Interviewer: The target is the cell division protein BolA: MTSEEIEQLVQDSLDLAEVRVSLEGGHASVIAVSERFADMSRVKKQQLVYGPLKPMITSGELHAVSIKTYTPVEWQRQKKLGMLS

The starting binder is a nanobody, numbered sequentially along its chain: QVQLQESGGGLVQAGGSLRLSCAASERTSSILFIGWFRQAPGREREFLAQILWKTGRAYYAESVKDRTTISRDNAKNTVYLEMNNLNADDTGIYFCAALVLDESNPGGFNEYWGQGTQVTVSS

Computed backbone of the complex, before any changes:
Amino acid sequence: MTSEEIEQLVQDSLDLAEVRVSLEGGHASVIAVSERFADMSRVKKQQLVYGPLKPMITSGELHAVSIKTYTPVEWQRQKKLGMLS
Amino acid sequence: QVQLQESGGGLVQAGGSLRLSCAASERTSSILFIGWFRQAPGREREFLAQILWKTGRAYYAESVKDRTTISRDNAKNTVYLEMNNLNADDTGIYFCAALVLDESNPGGFNEYWGQGTQVTVSS
Repeated sequence: MTSEEIEQLVQDSLDLAEVRVSLEGGHASVIAVSERFADMSRVKKQQLVYGPLKPMITSGELHAVSIKTYTPVEWQRQKKLGMLS
Repeated sequence: QVQLQESGGGLVQAGGSLRLSCAASERTSSILFIGWFRQAPGREREFLAQILWKTGRAYYAESVKDRTTISRDNAKNTVYLEMNNLNADDTGIYFCAALVLDESNPGGFNEYWGQGTQVTVSS
């Protein structure tokens, strides 16, 4: 699967505000943005994003997944920090 | 609760095709996807394809994407798997599975599996 296909899978599954995926050697790095994360624990946010990807991890299509979750406000702050570094 | 029933397995000649059905017991908007998996003797269960319930978009394992089609018939609550150019390595038990949002626990999912259907490819 391509990174764009993984983005589309997560986006279609969860109806998030934004999803970004980079894929390197079977390791997917996922950024997920949604207001729904504001009231969720760290573990629950991880589990929510992981769910749609689980079949590909158990089959070996993906070797590992790293997930970062943000609210839209947090994401805008994170992007500004990245521009300054 | 979602119950899944596979059908369409059996003996198939090498070079032939299979068409499997997975009937879901109820319509539910909480289903994220229905997928197909297979397991050969002595091997781990292998993902083949999945279809998003909301959009109908299909996703395929790289190893089979050139000869495999997953589709759905919403009127019958049924998902189909077609696979062409079968060979002996395609022998195994084929399972459908559904991933469903847990309505009582946001962030949680429930997995439901069918009983499996045997496909045997003769050479």

Where is the site?

Designer: On a mostly helical surface of BolA, spanning roughly E5 to L14 and M40 to E61. Every structure and binding outcome here is computed, not measured. The starting design, our first reference, has no reliable pose.

Interviewer: Does L52G/K54S/G107P undermine the reference?

Designer: Yes, predicted binding falls. These changes trim two CDR2 side chains and stiffen CDR3, but neither design docks convincingly, so contacts can't explain it.

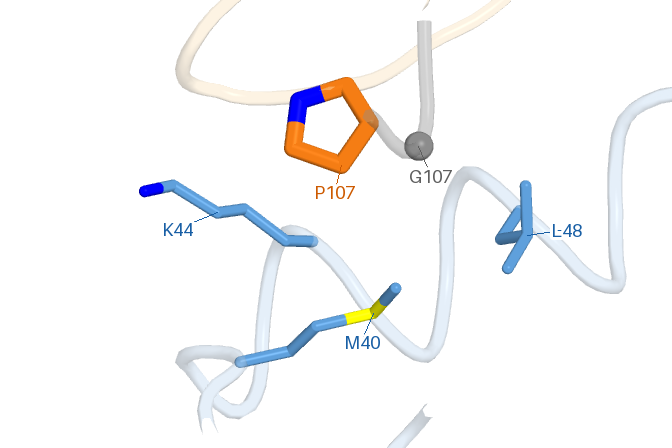
G107P near target M40, K44 and L48, with the old side chain gray, the new orange and target residues blue. Dashes in these pictures mark polar contacts in a single prediction; the text follows the consensus of the predictions, so the two can differ.

Interviewer: Does binding get worse or better with G107A alone?

Designer: Worse, most likely. Both replacements of this CDR3 glycine appear in weaker variants, so its flexibility may matter, though the pose remains uncertain.

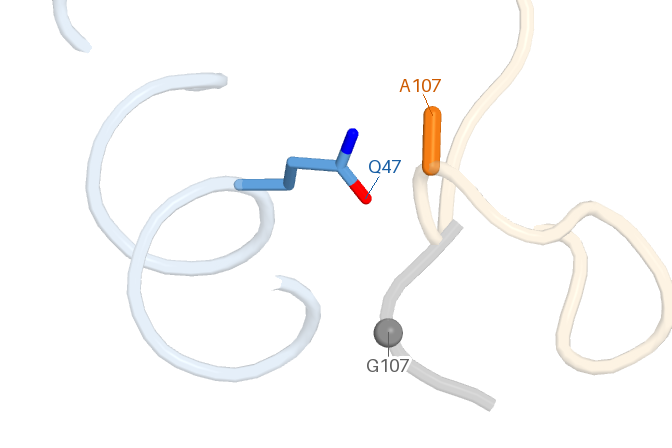
G107A near target Q47, with the old binder laid onto the new pose.

Interviewer: How does T55N look?

Designer: Promising: predicted binding improves, and this becomes the reference. A credible pose emerges, with the CDR2 asparagine just brushing target D12, too light a contact to explain the gain.

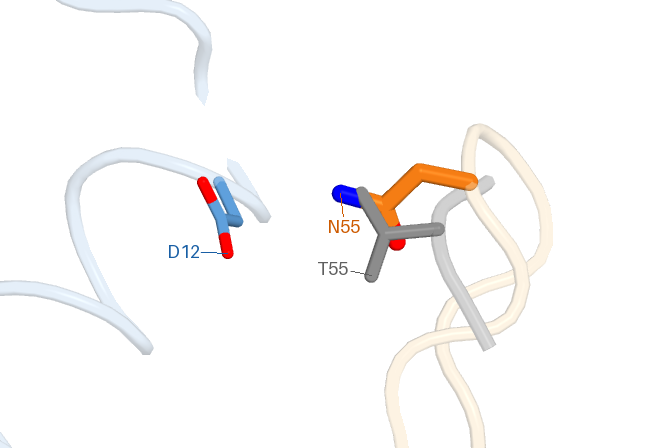
T55N beside target D12.

Interviewer: Would F109W make the binder worse or better?

Designer: Neither, by prediction, so the reference stays. In CDR3, phenylalanine rests on target L48. The larger tryptophan also covers L14, G51 and P52 and hydrogen-bonds to the backbone of Q47 and L48. However, binder Y59 loses its backbone hydrogen bonds to target Q8 and L9, perhaps cancelling the benefit.

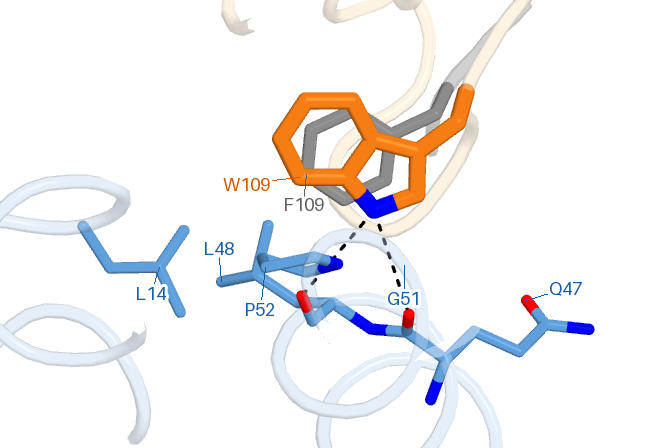
F109W among target L14, Q47, L48, G51 and P52.

Interviewer: Is binding better after L52F, or not?

Designer: It's predicted to be worse. The CDR2 leucine lies against target D12, and with phenylalanine the pose becomes unreliable. The ring may not fit these surroundings.

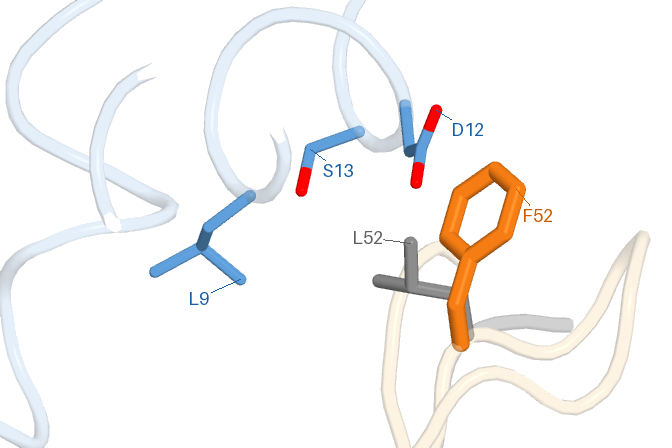
L52F near target L9, D12 and S13.

Interviewer: Your verdict on L32N/G108A/F109W?

Designer: A large predicted help, and the new reference. W109 makes the same broad contacts as before. Position 32 in CDR1 still only grazes target S13, and 108 makes no lasting contact. Binder F33 shifts from target P55 to L9 and S13, while binder Q50 hydrogen-bonds to target P52's backbone. Since F109W alone is neutral, one or both companions seem necessary.

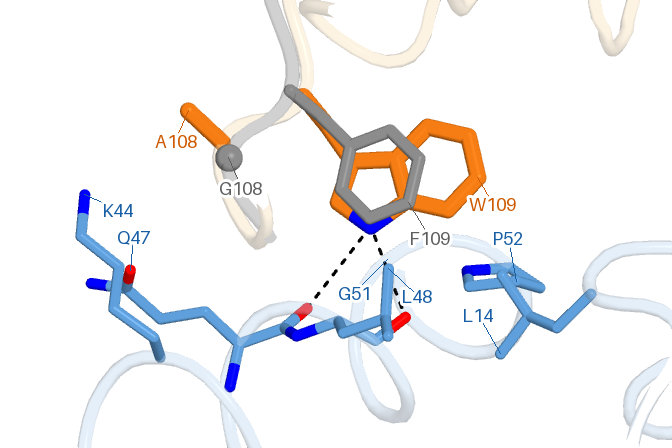
F109W and G108A with target L14, K44, Q47, L48, G51 and P52.

Interviewer: Does F33L/R57P undermine that?

Designer: No, it keeps pace in the predictions, and isn't retained. Leucine in CDR1 keeps target L9 and P52 but loses S13, and proline in CDR2 gives up the salt bridge to D12. New backbone hydrogen bonds, from binder N32 to target S13 and binder Y59 to target L9, may compensate.

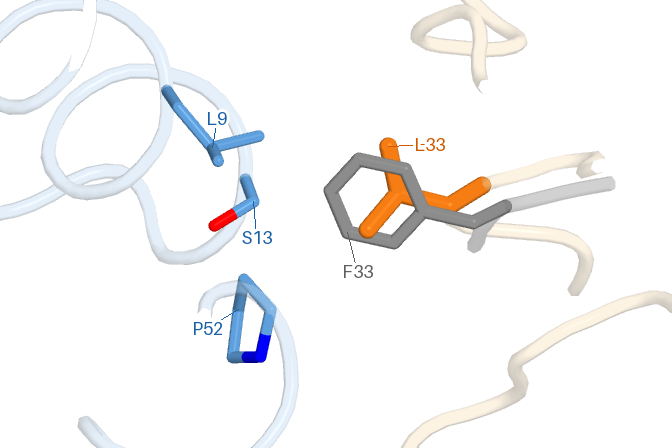
F33L beside target L9, S13 and P52.

Interviewer: Worse or better with Y59K?

Designer: Much worse, most likely. The CDR2 tyrosine sits against target L9, and with lysine there is no dependable pose. A flexible, charged side chain probably can't replace a ring on that hydrophobic spot.

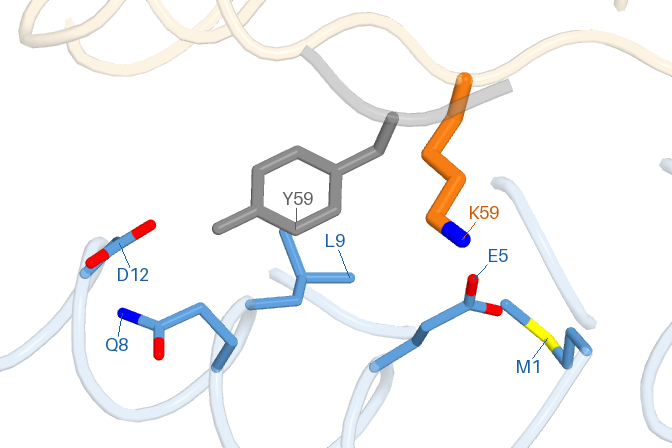
Y59K near target M1, E5, Q8, L9 and D12.

Interviewer: How does Q50I/E111R look?

Designer: Poor; predicted binding deteriorates sharply. Isoleucine in CDR2 can't make glutamine's hydrogen bond to target P52's backbone and hardly reaches L9. In CDR3, arginine turns a salt bridge with target K54 into a meeting of positive charges. Either could be responsible.

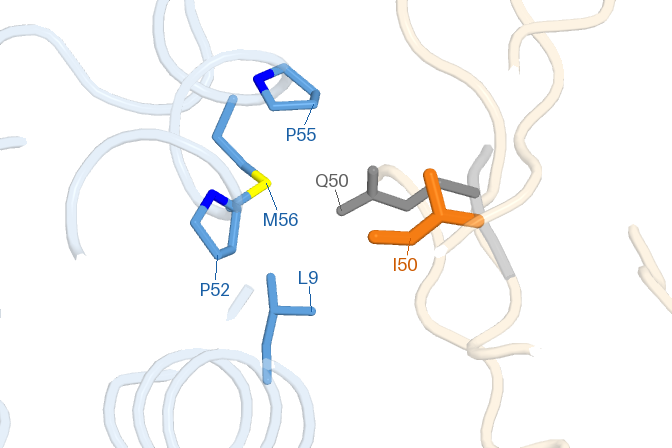
Q50I near target L9, P52, P55 and M56.

Interviewer: Would L101F make things worse or better?

Designer: Far worse, the model says. This CDR3 leucine nestles against target L48, whereas phenylalanine leaves it and only skims R36. Binder Q50 and L52 lose contacts too, suggesting that the ring disturbs the wider fit.

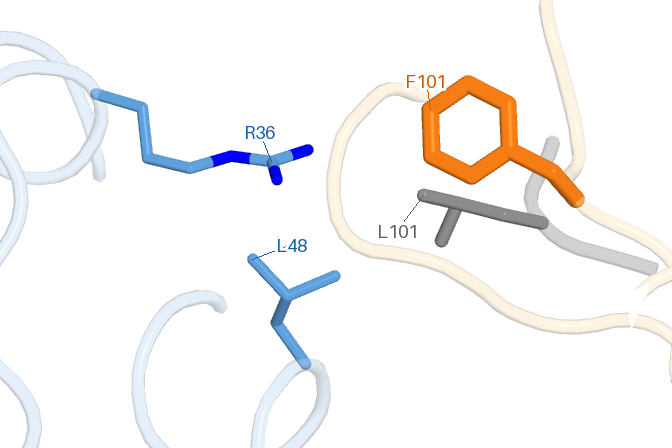
L101F with target R36 and L48.

Interviewer: Is binding better after F33Y/L52F?

Designer: No, it's predicted to be much worse. Tyrosine 33 keeps target P52 but trades L9 and S13 for P55, and phenylalanine 52 keeps D12 but loses S13. Binder Q50 and K54 also lose hydrogen bonds to the target's backbone. Two enlarged side chains may crowd each other here.

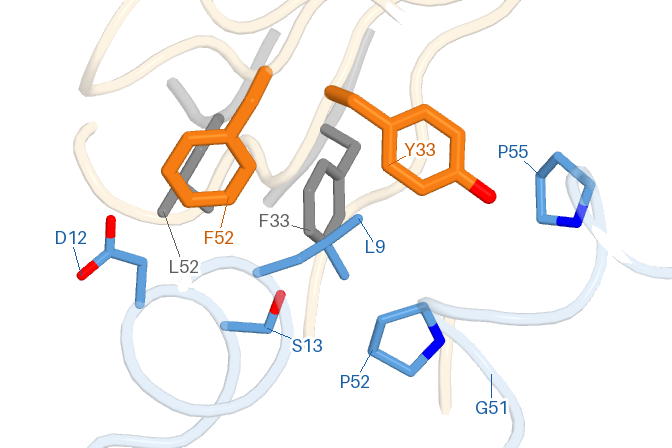
F33Y and L52F with target L9, D12, S13, G51, P52 and P55.

Interviewer: Is K54D/W109F a help, a hindrance or neither?

Designer: A major predicted hindrance, leaving no trustworthy pose. Binder K54 in CDR2 hydrogen-bonds to target D12's backbone and pairs with D15, so aspartate there would plausibly be repelled. Phenylalanine also lacks tryptophan's reach and hydrogen-bond donor. The two effects can't be separated.

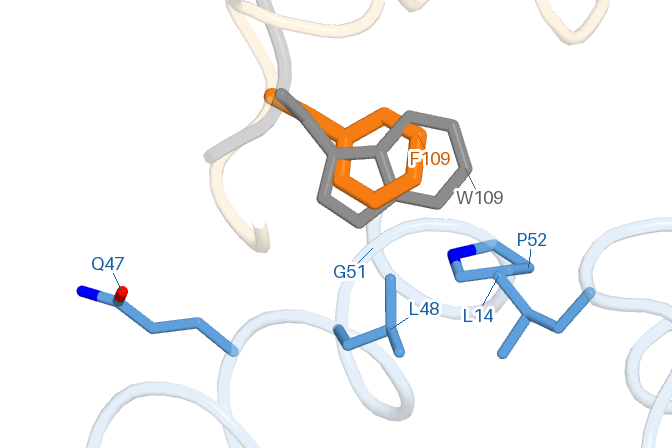
W109F near target L14, Q47, L48, G51 and P52.

Interviewer: Does P106Y undermine the reference?

Designer: No, predicted binding holds level, and the reference stands. The CDR3 proline scarcely meets target M40 and K44, while tyrosine lies against R36, M40 and L48 and hydrogen-bonds to R36. But binder Q50 and L52 lose their contacts with target P52 and S13, which may offset that.

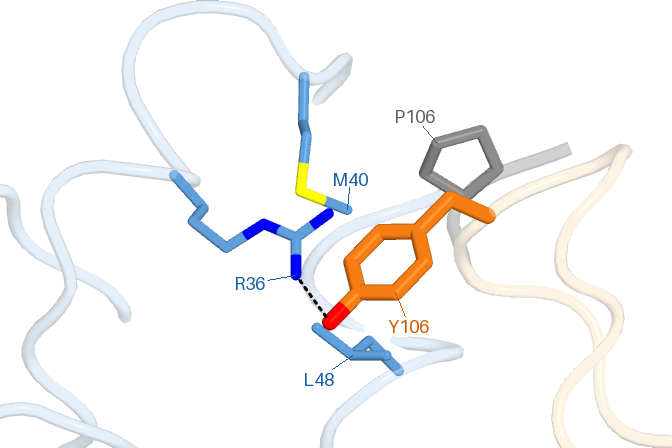
P106Y with target R36, M40 and L48.

Interviewer: Does binding get worse or better with L99Q?

Designer: Better, most likely, and it becomes the reference. The CDR3 leucine only grazes target G51 and P52, whereas glutamine hydrogen-bonds to G51's backbone, which probably suits an amide better than a hydrocarbon. Binder N32 also gains a hydrogen bond to target S13, while F33 moves onto P55.

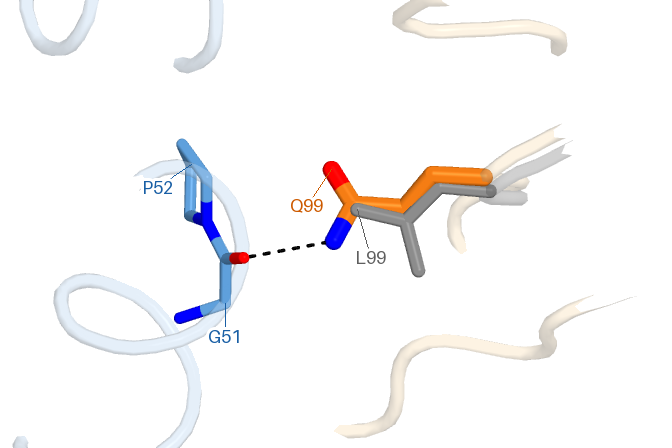
L99Q beside target G51 and P52.

Interviewer: How does L52F/N55T look?

Designer: Promising: predicted binding improves, so both changes carry forward. Phenylalanine adds target S13 and P52 to leucine's L9 and D12. The restored threonine keeps asparagine's hydrogen bond to D12 and also packs against it, while binder R57 and Y59 gain D12 contacts. L52F appears in two earlier losing variants, so its fit probably depends on its neighbors, perhaps T55 or Q99. Neither change earns the credit alone.

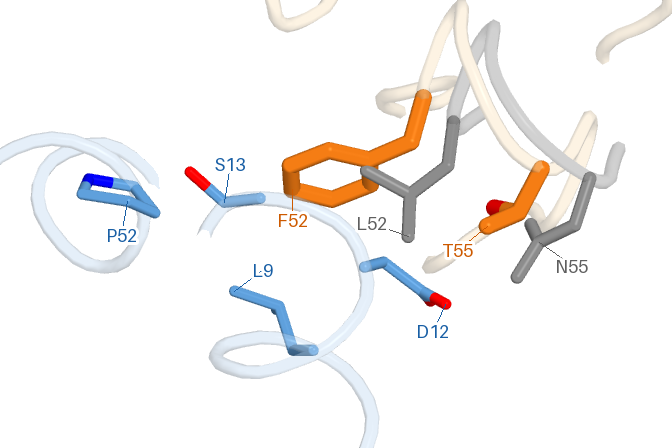
L52F and N55T with target L9, D12, S13 and P52.

Interviewer: Would R57Q/E111D be worse or better?

Designer: Far worse, by prediction. Glutamine loses arginine's packing on target Q8 and D12 and its salt bridge to D12. Aspartate keeps glutamate's charge but is shorter, and barely reaches target K54. Losing both salt bridges is a plausible cause, though an earlier variant tolerates losing R57's.

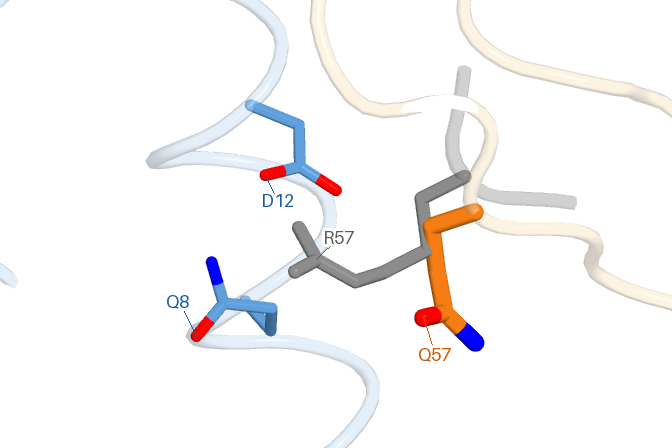
R57Q beside target Q8 and D12.

Interviewer: Which design comes out best?

Designer: The one carrying L32N/L52F/L99Q/G108A/F109W, with position 55 back to threonine. It has a confident modelled interface and is predicted to bind far better than the start: QVQLQESGGGLVQAGGSLRLSCAASERTSSINFIGWFRQAPGREREFLAQIFWKTGRAYYAESVKDRTTISRDNAKNTVYLEMNNLNADDTGIYFCAAQVLDESNPGAWNEYWGQGTQVTVSS

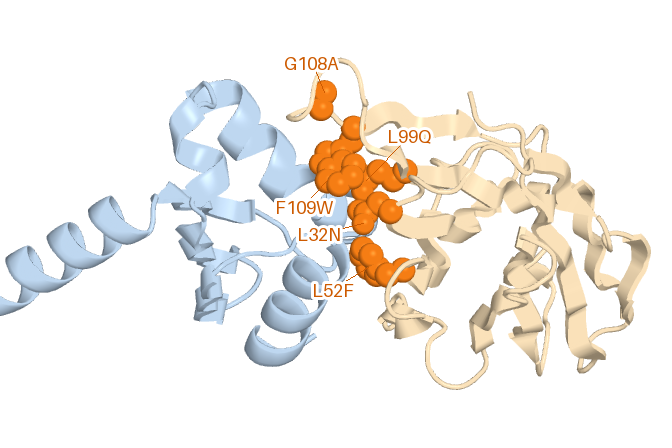
The final complex, with the target pale blue, the binder pale orange and side chains that differ from the start as orange spheres.

Interviewer: So what does BolA want from a binder?

Designer: The predictions favor aromatic cover for its hydrophobic surface: binder W109 over target L14, L48, G51 and P52, Y59 on L9, and, given suitable neighbors, F52 between L9 and P52. Binder F33 and framework F47 cover target P55.

They also favor polar partners around that core: binder Q99 for target G51's backbone, N32 for S13, and T55, R57 and Y59 around D12. Binder E111 supplies a negative charge long enough to reach target K54.

On the binder, they disfavor lysine at 59, phenylalanine at 101 and, less certainly, replacing G107. Charge reversals at 54 or 111 look risky, though both come paired with other changes. Extra contacts, as with Y106, bring no predicted gain when others are lost along the way.